# Editing a nanobody against a lipoprotein-releasing system ATP-binding protein

The target, a bacterial lipoprotein-releasing system ATP-binding protein (possibly one domain of it): MGEVVLEARGLAKGYGAGAARVEALRGVDLTVRAGEFVAVLGPSGSGKSTLLNLLGLMDRPSGGEVLVAGRPAAGMSEDGRAALRNRHVGFVFQFDALMPEFTVLENVLMPGRIAAAGGAPMDGLEARARELLSVLGVEALAERFPPELSGGERQRAALARALLNKPGALLADEPTGNLDRPNAELVFSRLKELAGRYGVAIVMVTHNEDSVGYASRTVRLRDGRLAEERP

The starting nanobody: QVQLVESGGGLVQPGGSLRLSCAASGFNFRKKSMYWVRQAPGKGPEWLSHMSGSEGSKKYTDSVKGRFTISRDNAKNTLYLQMNSLKPDDTAVYYCVAVMDPAVFRLYWGQGTQVTVSS

Co-folded model of the target and the binder:
């Protein structure tokens, strides 16, 4: 079994005060290992996006804790949380947010350029970007601009961008919500391949049941609780 | 709404100096990492310099280190790039970039200011 990359222990999150308080998560336990592709399914309002945001250190829990790469995030300063997030976690959202002014390749390199401006090494970034684009089936489009791509092609380019800095975890929030079925299945297939090839731990929140056939396991979130896991 | 407006570009002779300004509004400027990025004709974007929030860390790419200085004035919500010893290779459109959250690629760009270094 692979190394544990993300862990939620009794994770709880509420919003508001008094009678207006809403409990988005009510004590969630989840362990995600390197090479796993976990699909988190559930209806609107079940807490899926809240769970993803807490695992990604985008928000603080009301109770319980999150560990990223074995490190507890509880008690960290905002700077410490940002550093841990930026080192270990990549994100993909329903809308790809590629910069239309830059080629696909330039978009994929952007996280590496940002890190290099902060002092990180630049060697090998282009070769890695092209390898990721190749795995994702869009290397031939590297010199194209995002408006020249289909939505599915742009989403696969966004996946390459999210993985450029070698995060141990990839968090995907409805990554196929804007795609037709063939393109959604291609994205799920590529997520499965990325988890296997790079050992990245993937957590995807989605309502799309077609993901079940591609995920390593499926967890169902209902009313802020995990309802079941599928082996 | 987030706005970033660059100014201070223009035509300058090699060896000359320019100071670029980037006026920011619509977000908490003093807490955000800021970058200068340039794009020369026929080239991809070059991320030149970074300044962390609260006037902390300053970083530079090798091509400009020692010649360019990034600074910020949090009272005026303004980022600066002092450019000295300018070369023809520095000719580009210069962009101010605010990085809200790099992990999710929440970035805002200005419209850019042209710098032309020409004899």
């Amino acid at each position: 079994m692979g190394e544990v990359v993300l862990e939620a222990r009794g994770l709880a999150k509420g919003y508001g005060a008094g009678a207006a308080r809403v409990e988005a998560l009510r004590g969630v336990d989840l362990t995600v290992r390197a090479g796993e592709f976990v699909a988190v399914l559930g209806p609107s309002g079940s807490g899926k996006s809240t769970l993803l945001n807490l695992l990604g250190l985008m928000d603080r829990p009301s109770g319980g804790e999150v560990l990223v790469a074995g490190r507890p995030a509880a008690g960290m300063s905002e700077d410490g949380r940002a550093a841990l997030r930026n080192r270990h976690v990549g994100f993909v959202f329903q809308f790809d947010a590629l910069m239309p002014e830059f080629t696909v390749l330039e978009n994929v390199l952007m996280p590496g350029r940002i890190a290099a401006a902060g002092g990180a090494p630049m060697d090998g970034l282009e070769a890695r970007a092209r390898e990721l684009l190749s795995v994702l089936g869009v290397e031939a489009l590297a010199e194209r601009f995002p408006p020249e791509l289909s939505g599915g092609e742009r989403q696969r380019a966004a996946l390459a961008r999210a993985l450029l800095n070698k995060p141990g975890a990839l968090l995907a929030d409805e990554p196929t919500g804007n795609l037709d079925r063939p393109n959604a299945e291609l994205v799920f297939s590529r997520l499965k391949e990325l988890a296997g090839r790079y050992g990245v731990a993937i957590v995807m929140v989605t309502h799309n049941e077609d993901s079940v056939g591609y995920a390593s396991r499926t967890v169902r979130l209902r009313d802020g609780r995990l309802a079941e896991e599928r082996p | 709404q987030v706005q970033l407006v660059e100014s201070g570009g223009g035509l300058v002779q090699p060896g000359g100096s320019l100071r670029l300004s980037c006026a920011a509004s619509g977000f908490n400027f003093r807490k955000k990492s800021m970058y200068w990025v340039r794009q020369a004709p026929g080239k991809g974007p070059e991320w030149l310099s970074h300044m962390s929030g609260s006037e902390g860390s300053k970083k530079y790419t090798d091509s400009v280190k020692g010649r360019f200085t990034i600074s910020r004035d949090n009272a005026k919500n303004t980022l600066y790039l002092q450019m000295n010893s300018l070369k023809p290779d520095d000719t580009a459109v210069y962009y101010c970039v605010a990085v809200m959250d790099p992990a999710v690629f929440r970035l805002y760009w200005g419209q850019g200011t042209q710098v032309t270094v020409s004899s």

The site combines helical residues of the target, including R85, N86, the stretch from M110 to G118, and R161, with F91 on a strand and M58, F93, M99 and F102 in loops. The nanobody meets it mainly with CDR3, helped by CDR1, CDR2 and framework residues P45, W47 and W109. Numbering is sequential along each chain, with no antibody scheme applied.

All structures and binding effects here are computed, and nothing has been measured. Each round edits the working design, the best so far, and is compared with it.

## The CDR3 tip and its flanks

Round 1 makes V104I+F105L in CDR3. V104 rests on target M58, F91 and F93, and F105 on P111, R161 and A162. Predicted binding is about the same, so the working design stays. I104 loses M58 and L105 loses A162, but both remain hydrophobic and keep their other partners, which may be enough.

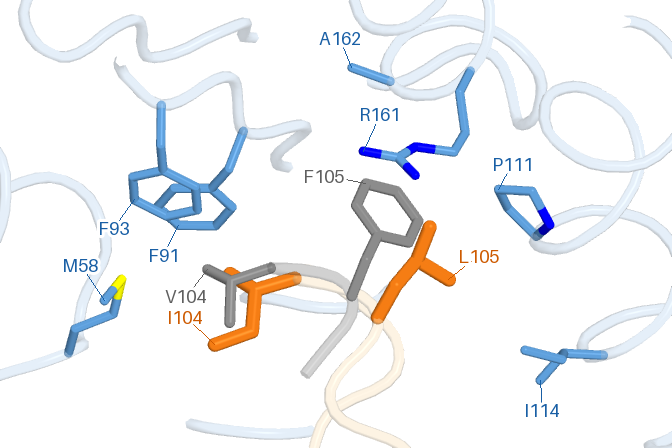
V104I+F105L among target M58, F91, F93, P111, I114, R161 and A162, with old side chains gray, new ones orange and target residues blue. The close-ups each come from a single predicted structure, whose polar contacts are dashed; the text counts only contacts that most of the models share.

Round 2 tries Y35F+L107E. Y35, in CDR1, lies against target I114 and A117, while L107, in CDR3, touches M110. The variant is predicted to bind worse and has no reliable placement. A carboxylate beside methionine is a plausible cost, though the missing tyrosine hydroxyl could also matter.

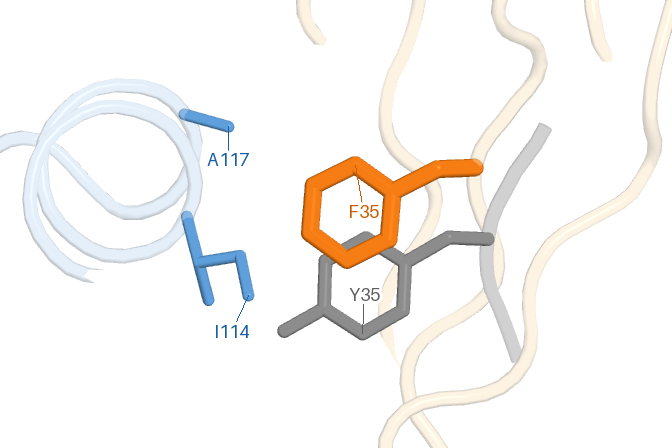
Y35F beside target I114 and A117.

In round 3 the edit is K59Y, at a CDR2 lysine that leans on target A117 and G118. By the model, binding becomes less likely. The docking is uncertain, so I can only suggest that a rigid ring fits this spot less easily than a flexible chain.

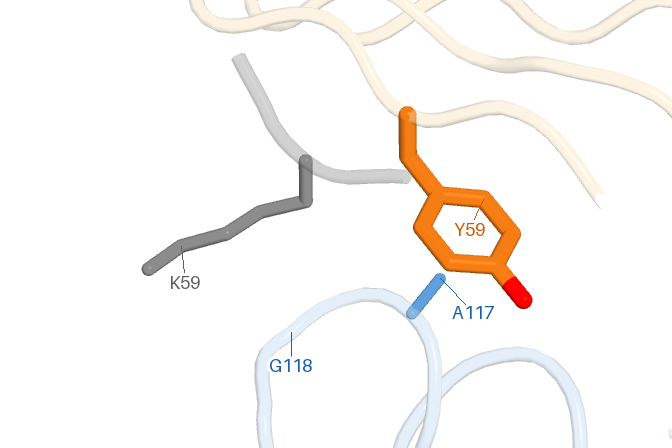
K59Y next to target A117 and G118.

Round 4 brings A103R+F105W. A103 sits against target R85 and F91 and hydrogen-bonds to N86 through the backbone, and F105 touches P111, R161 and A162. This pair is predicted to bind far worse, with no dependable pose. Both edits add bulk, and one puts a positive charge near R85, so crowding or repulsion could be responsible.

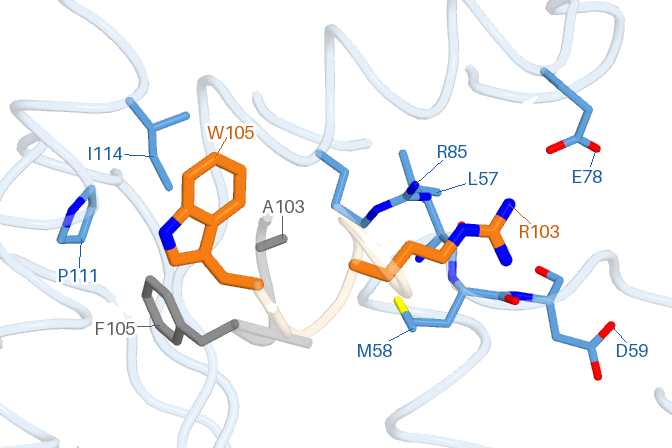
A103R+F105W laid onto the earlier design's pose, with target M58, R85, P111 and I114 among the residues drawn.

Round 5 combines Y35V+V104W, replacing the tyrosine on target I114 and A117 and the valine on M58, F91 and F93. The model finds it less likely to bind and cannot place it with confidence. Tryptophan may be too large for that cluster, but its effect cannot be separated from losing the tyrosine.

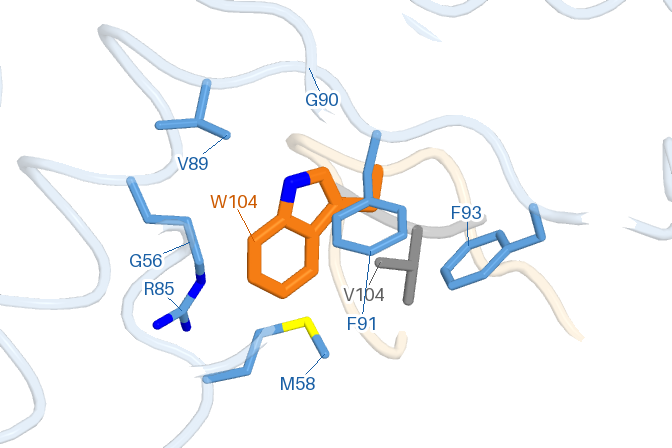
V104W with target M58, R85, F91, F93 and their neighbours.

Round 6 makes F105Q alone, exchanging the ring on target P111, R161 and A162 for an amide. Predicted binding is worse. No trustworthy pose emerges, but the loss of hydrophobic contact is a reasonable explanation in this background.

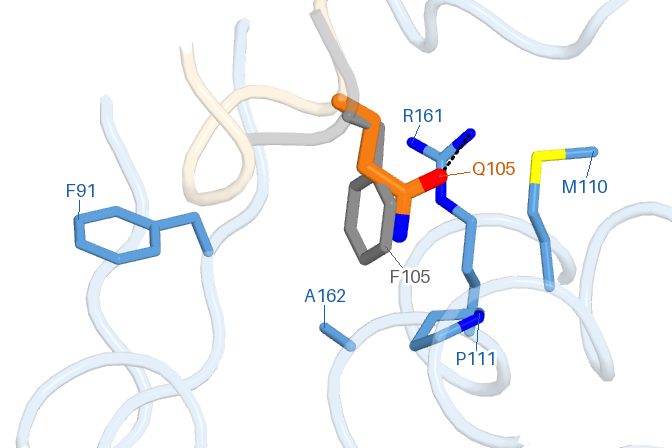
F105Q amid target F91, M110, P111, R161 and A162.

## The helix around target I114 and the edge at R85

Round 7 is Y35A, which removes the ring lying on target I114 and A117. The nanobody is less likely to bind, by the model, and its position is unresolved. Trimming this side chain with no other change probably leaves the helix less well covered.

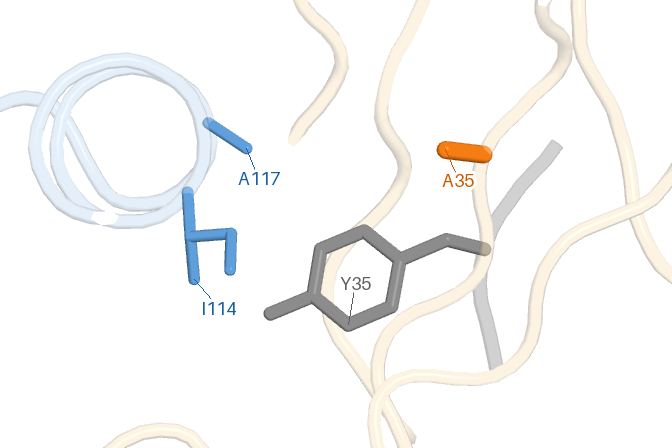
Y35A opposite target I114 and A117.

Round 8 pairs Y35D+P102L. The tyrosine touches target I114 and A117, and P102, in CDR3, touches N86. The result is predicted to bind better and becomes the working design. D35 only grazes I114, but L102 settles onto P111 and I114. The binder's V99 also gains I114, W47 gains A117, and K59 reaches G119. These hydrophobic contacts may take over the tyrosine's job, which would explain why losing it is tolerated here, although neither edit is tested alone.

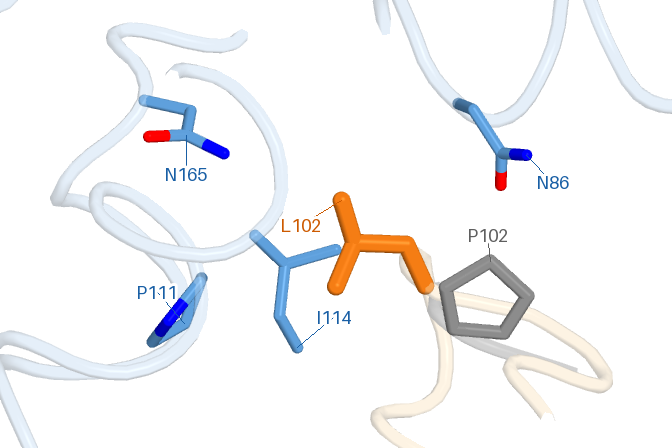
P102L with target N86, P111, I114 and N165.

Round 9 applies D101G+L102S. D101 forms a salt bridge with target R85, and L102 covers P111 and I114. Binding is predicted to be far worse, and the model offers no firm arrangement. A charge pair and a hydrophobic anchor disappear together, while glycine may loosen the loop; any of these could contribute.

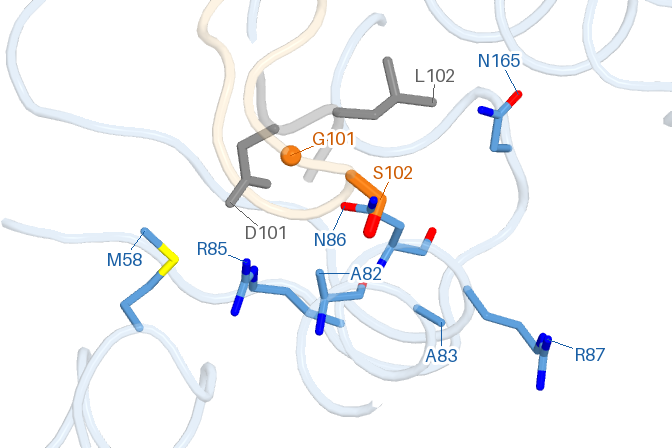
D101G+L102S laid onto the earlier design's pose, near target residues including A82, R85, N86 and N165.

Round 10 tests S54G+V99A. S54, in CDR2, just brushes target D79, whereas V99, in CDR3, rests on I114. The variant is far less likely to bind, by the model, and lacks a credible pose. I suspect the lost contact with I114, but a more flexible CDR2 cannot be excluded.

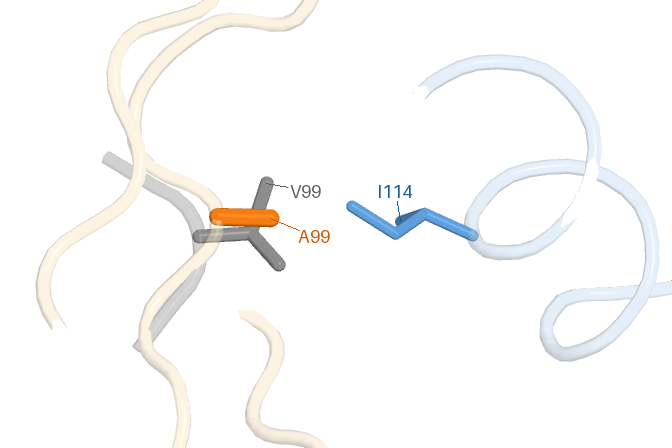
V99A beside target I114.

## The surface around target F91

Round 11 makes V104L, at the valine touching target M58, F91 and F93. Predicted binding improves, and L104 is carried forward. It has the same partners, and a backbone hydrogen bond between binder A103 and target F91 is actually lost. The contacts therefore do not explain the gain, though leucine's longer reach may fill the space better.

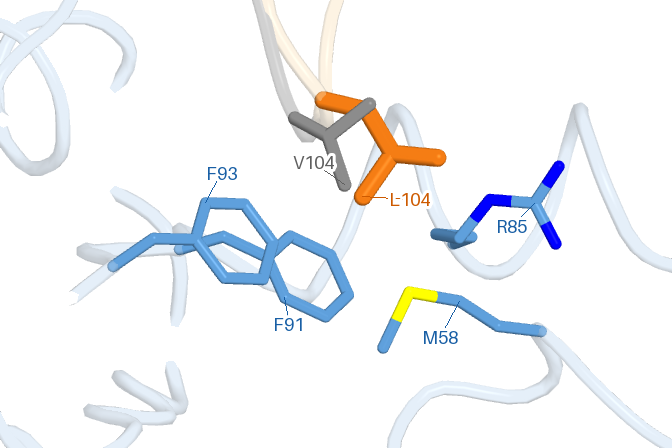
V104L among target M58, R85, F91 and F93.

Round 12 swaps that leucine, on target M58, F91 and F93, for its isomer with L104I. It is predicted to bind worse. I104 touches the same residues, so shape is the likely difference: isoleucine, like valine, branches next to the backbone, and leucine branches one carbon farther out.

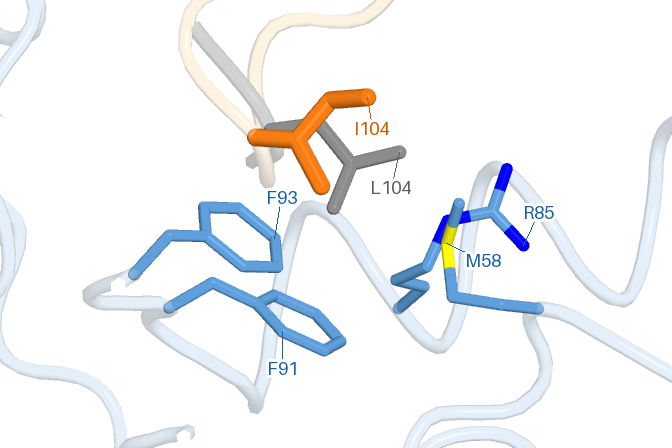
L104I among target M58, R85, F91 and F93.

Round 13 makes F105Q in the current working design, where F105 contacts target M110, P111 and R161. The model makes this variant far less likely to bind. Q105 keeps only R161, apparently giving up the hydrophobic contacts without gaining anything in exchange.

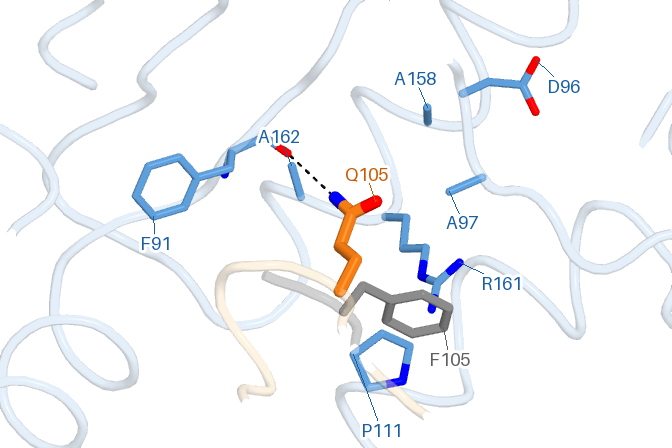
F105Q with target F91, P111, R161, A162 and nearby residues.

Round 14 makes F105Q+L107Y. F105 again starts on target M110, P111 and R161, and L107 on M110 and I114. The combination is predicted to bind better and becomes the working design. Y107 keeps the leucine's partners, Q105 touches R161 and now hydrogen-bonds to the backbone of target F91, and binder L104 gains R85.

The only difference from round 13 is L107Y, so the tyrosine is what turns the prediction around. Its ring may cover the helix more fully and steady the loop so that glutamine can reach F91. Y107 is never tried with F105, which leaves open whether glutamine itself is an advantage.

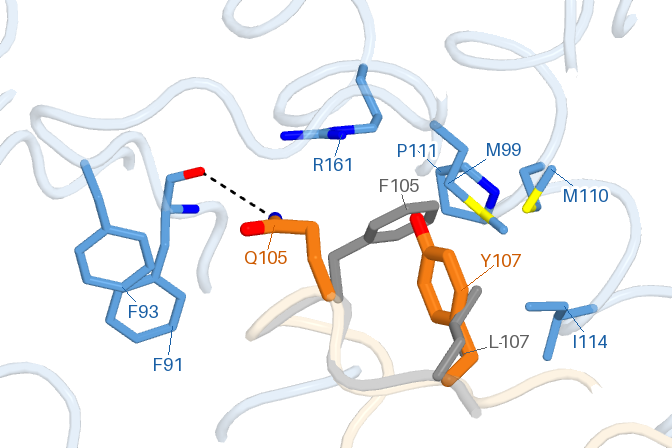
F105Q+L107Y with target F91, F93, M99, M110, P111, I114 and R161.

Round 15 introduces L104K, where leucine touches target M58, R85, F91 and F93. Predicted binding is far worse. K104 still reaches M58, F91 and F93 but loses R85. Binder A103 also stops packing against N86, and the hydrogen bond from Q105 to F91 disappears. A positive charge in a hydrophobic cluster beside an arginine probably displaces the loop.

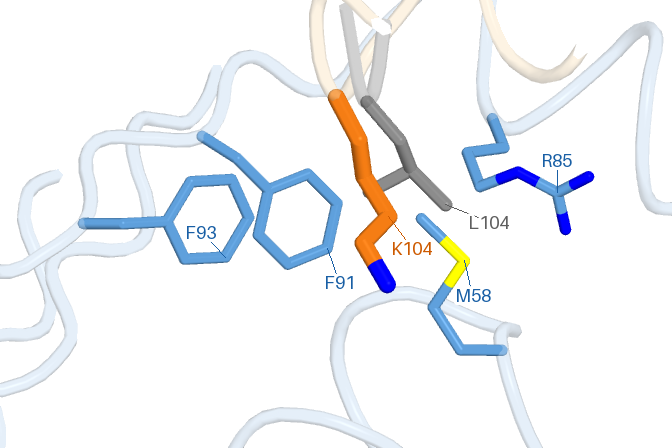
L104K among target M58, R85, F91 and F93.

## What the target asks of a binder

The best design is that of round 14, carrying Y35D+P102L+V104L+F105Q+L107Y. It is predicted to bind far better than the start, and its interface is modelled with confidence.

Its sequence: QVQLVESGGGLVQPGGSLRLSCAASGFNFRKKSMDWVRQAPGKGPEWLSHMSGSEGSKKYTDSVKGRFTISRDNAKNTLYLQMNSLKPDDTAVYYCVAVMDLALQRYYWGQGTQVTVSS

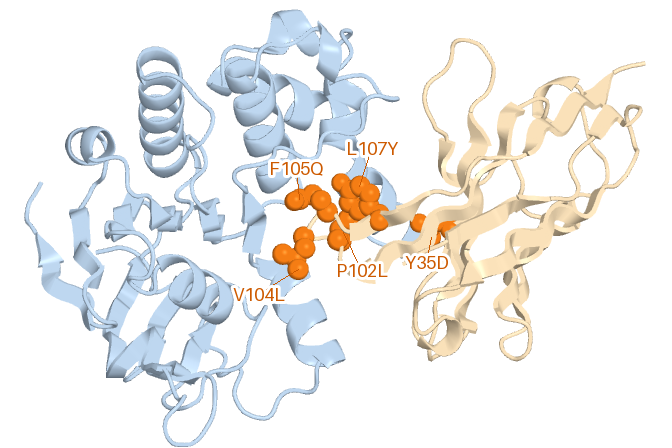
The whole final complex, with the target pale blue, the binder pale orange and side chains that differ from the start as orange spheres.

The predictions favor hydrophobic cover for the target helix from M110 to A117, supplied by binder W47, V99, L102 and Y107, all of which touch I114. Framework P45 and W109 extend the interface to target F102, although they are never edited. At binder position 104, leucine suits target M58, F91 and F93 better than valine, isoleucine or lysine.

The favored design also keeps D101 opposite target R85, a small A103 with its backbone bond to N86, and a flexible K59 beside G118, though among these only K59 is varied alone. Q105 is favored only alongside Y107, and the loss of Y35 only as Y35D with P102L.

By the model, the things to avoid are a positive charge at 104, tyrosine at 59, and removing the ring at 35 or 105 with nothing to compensate. Paired edits also caution against bulky residues at 103 to 105, an acid at 107, and cutting back V99, D101 or L102.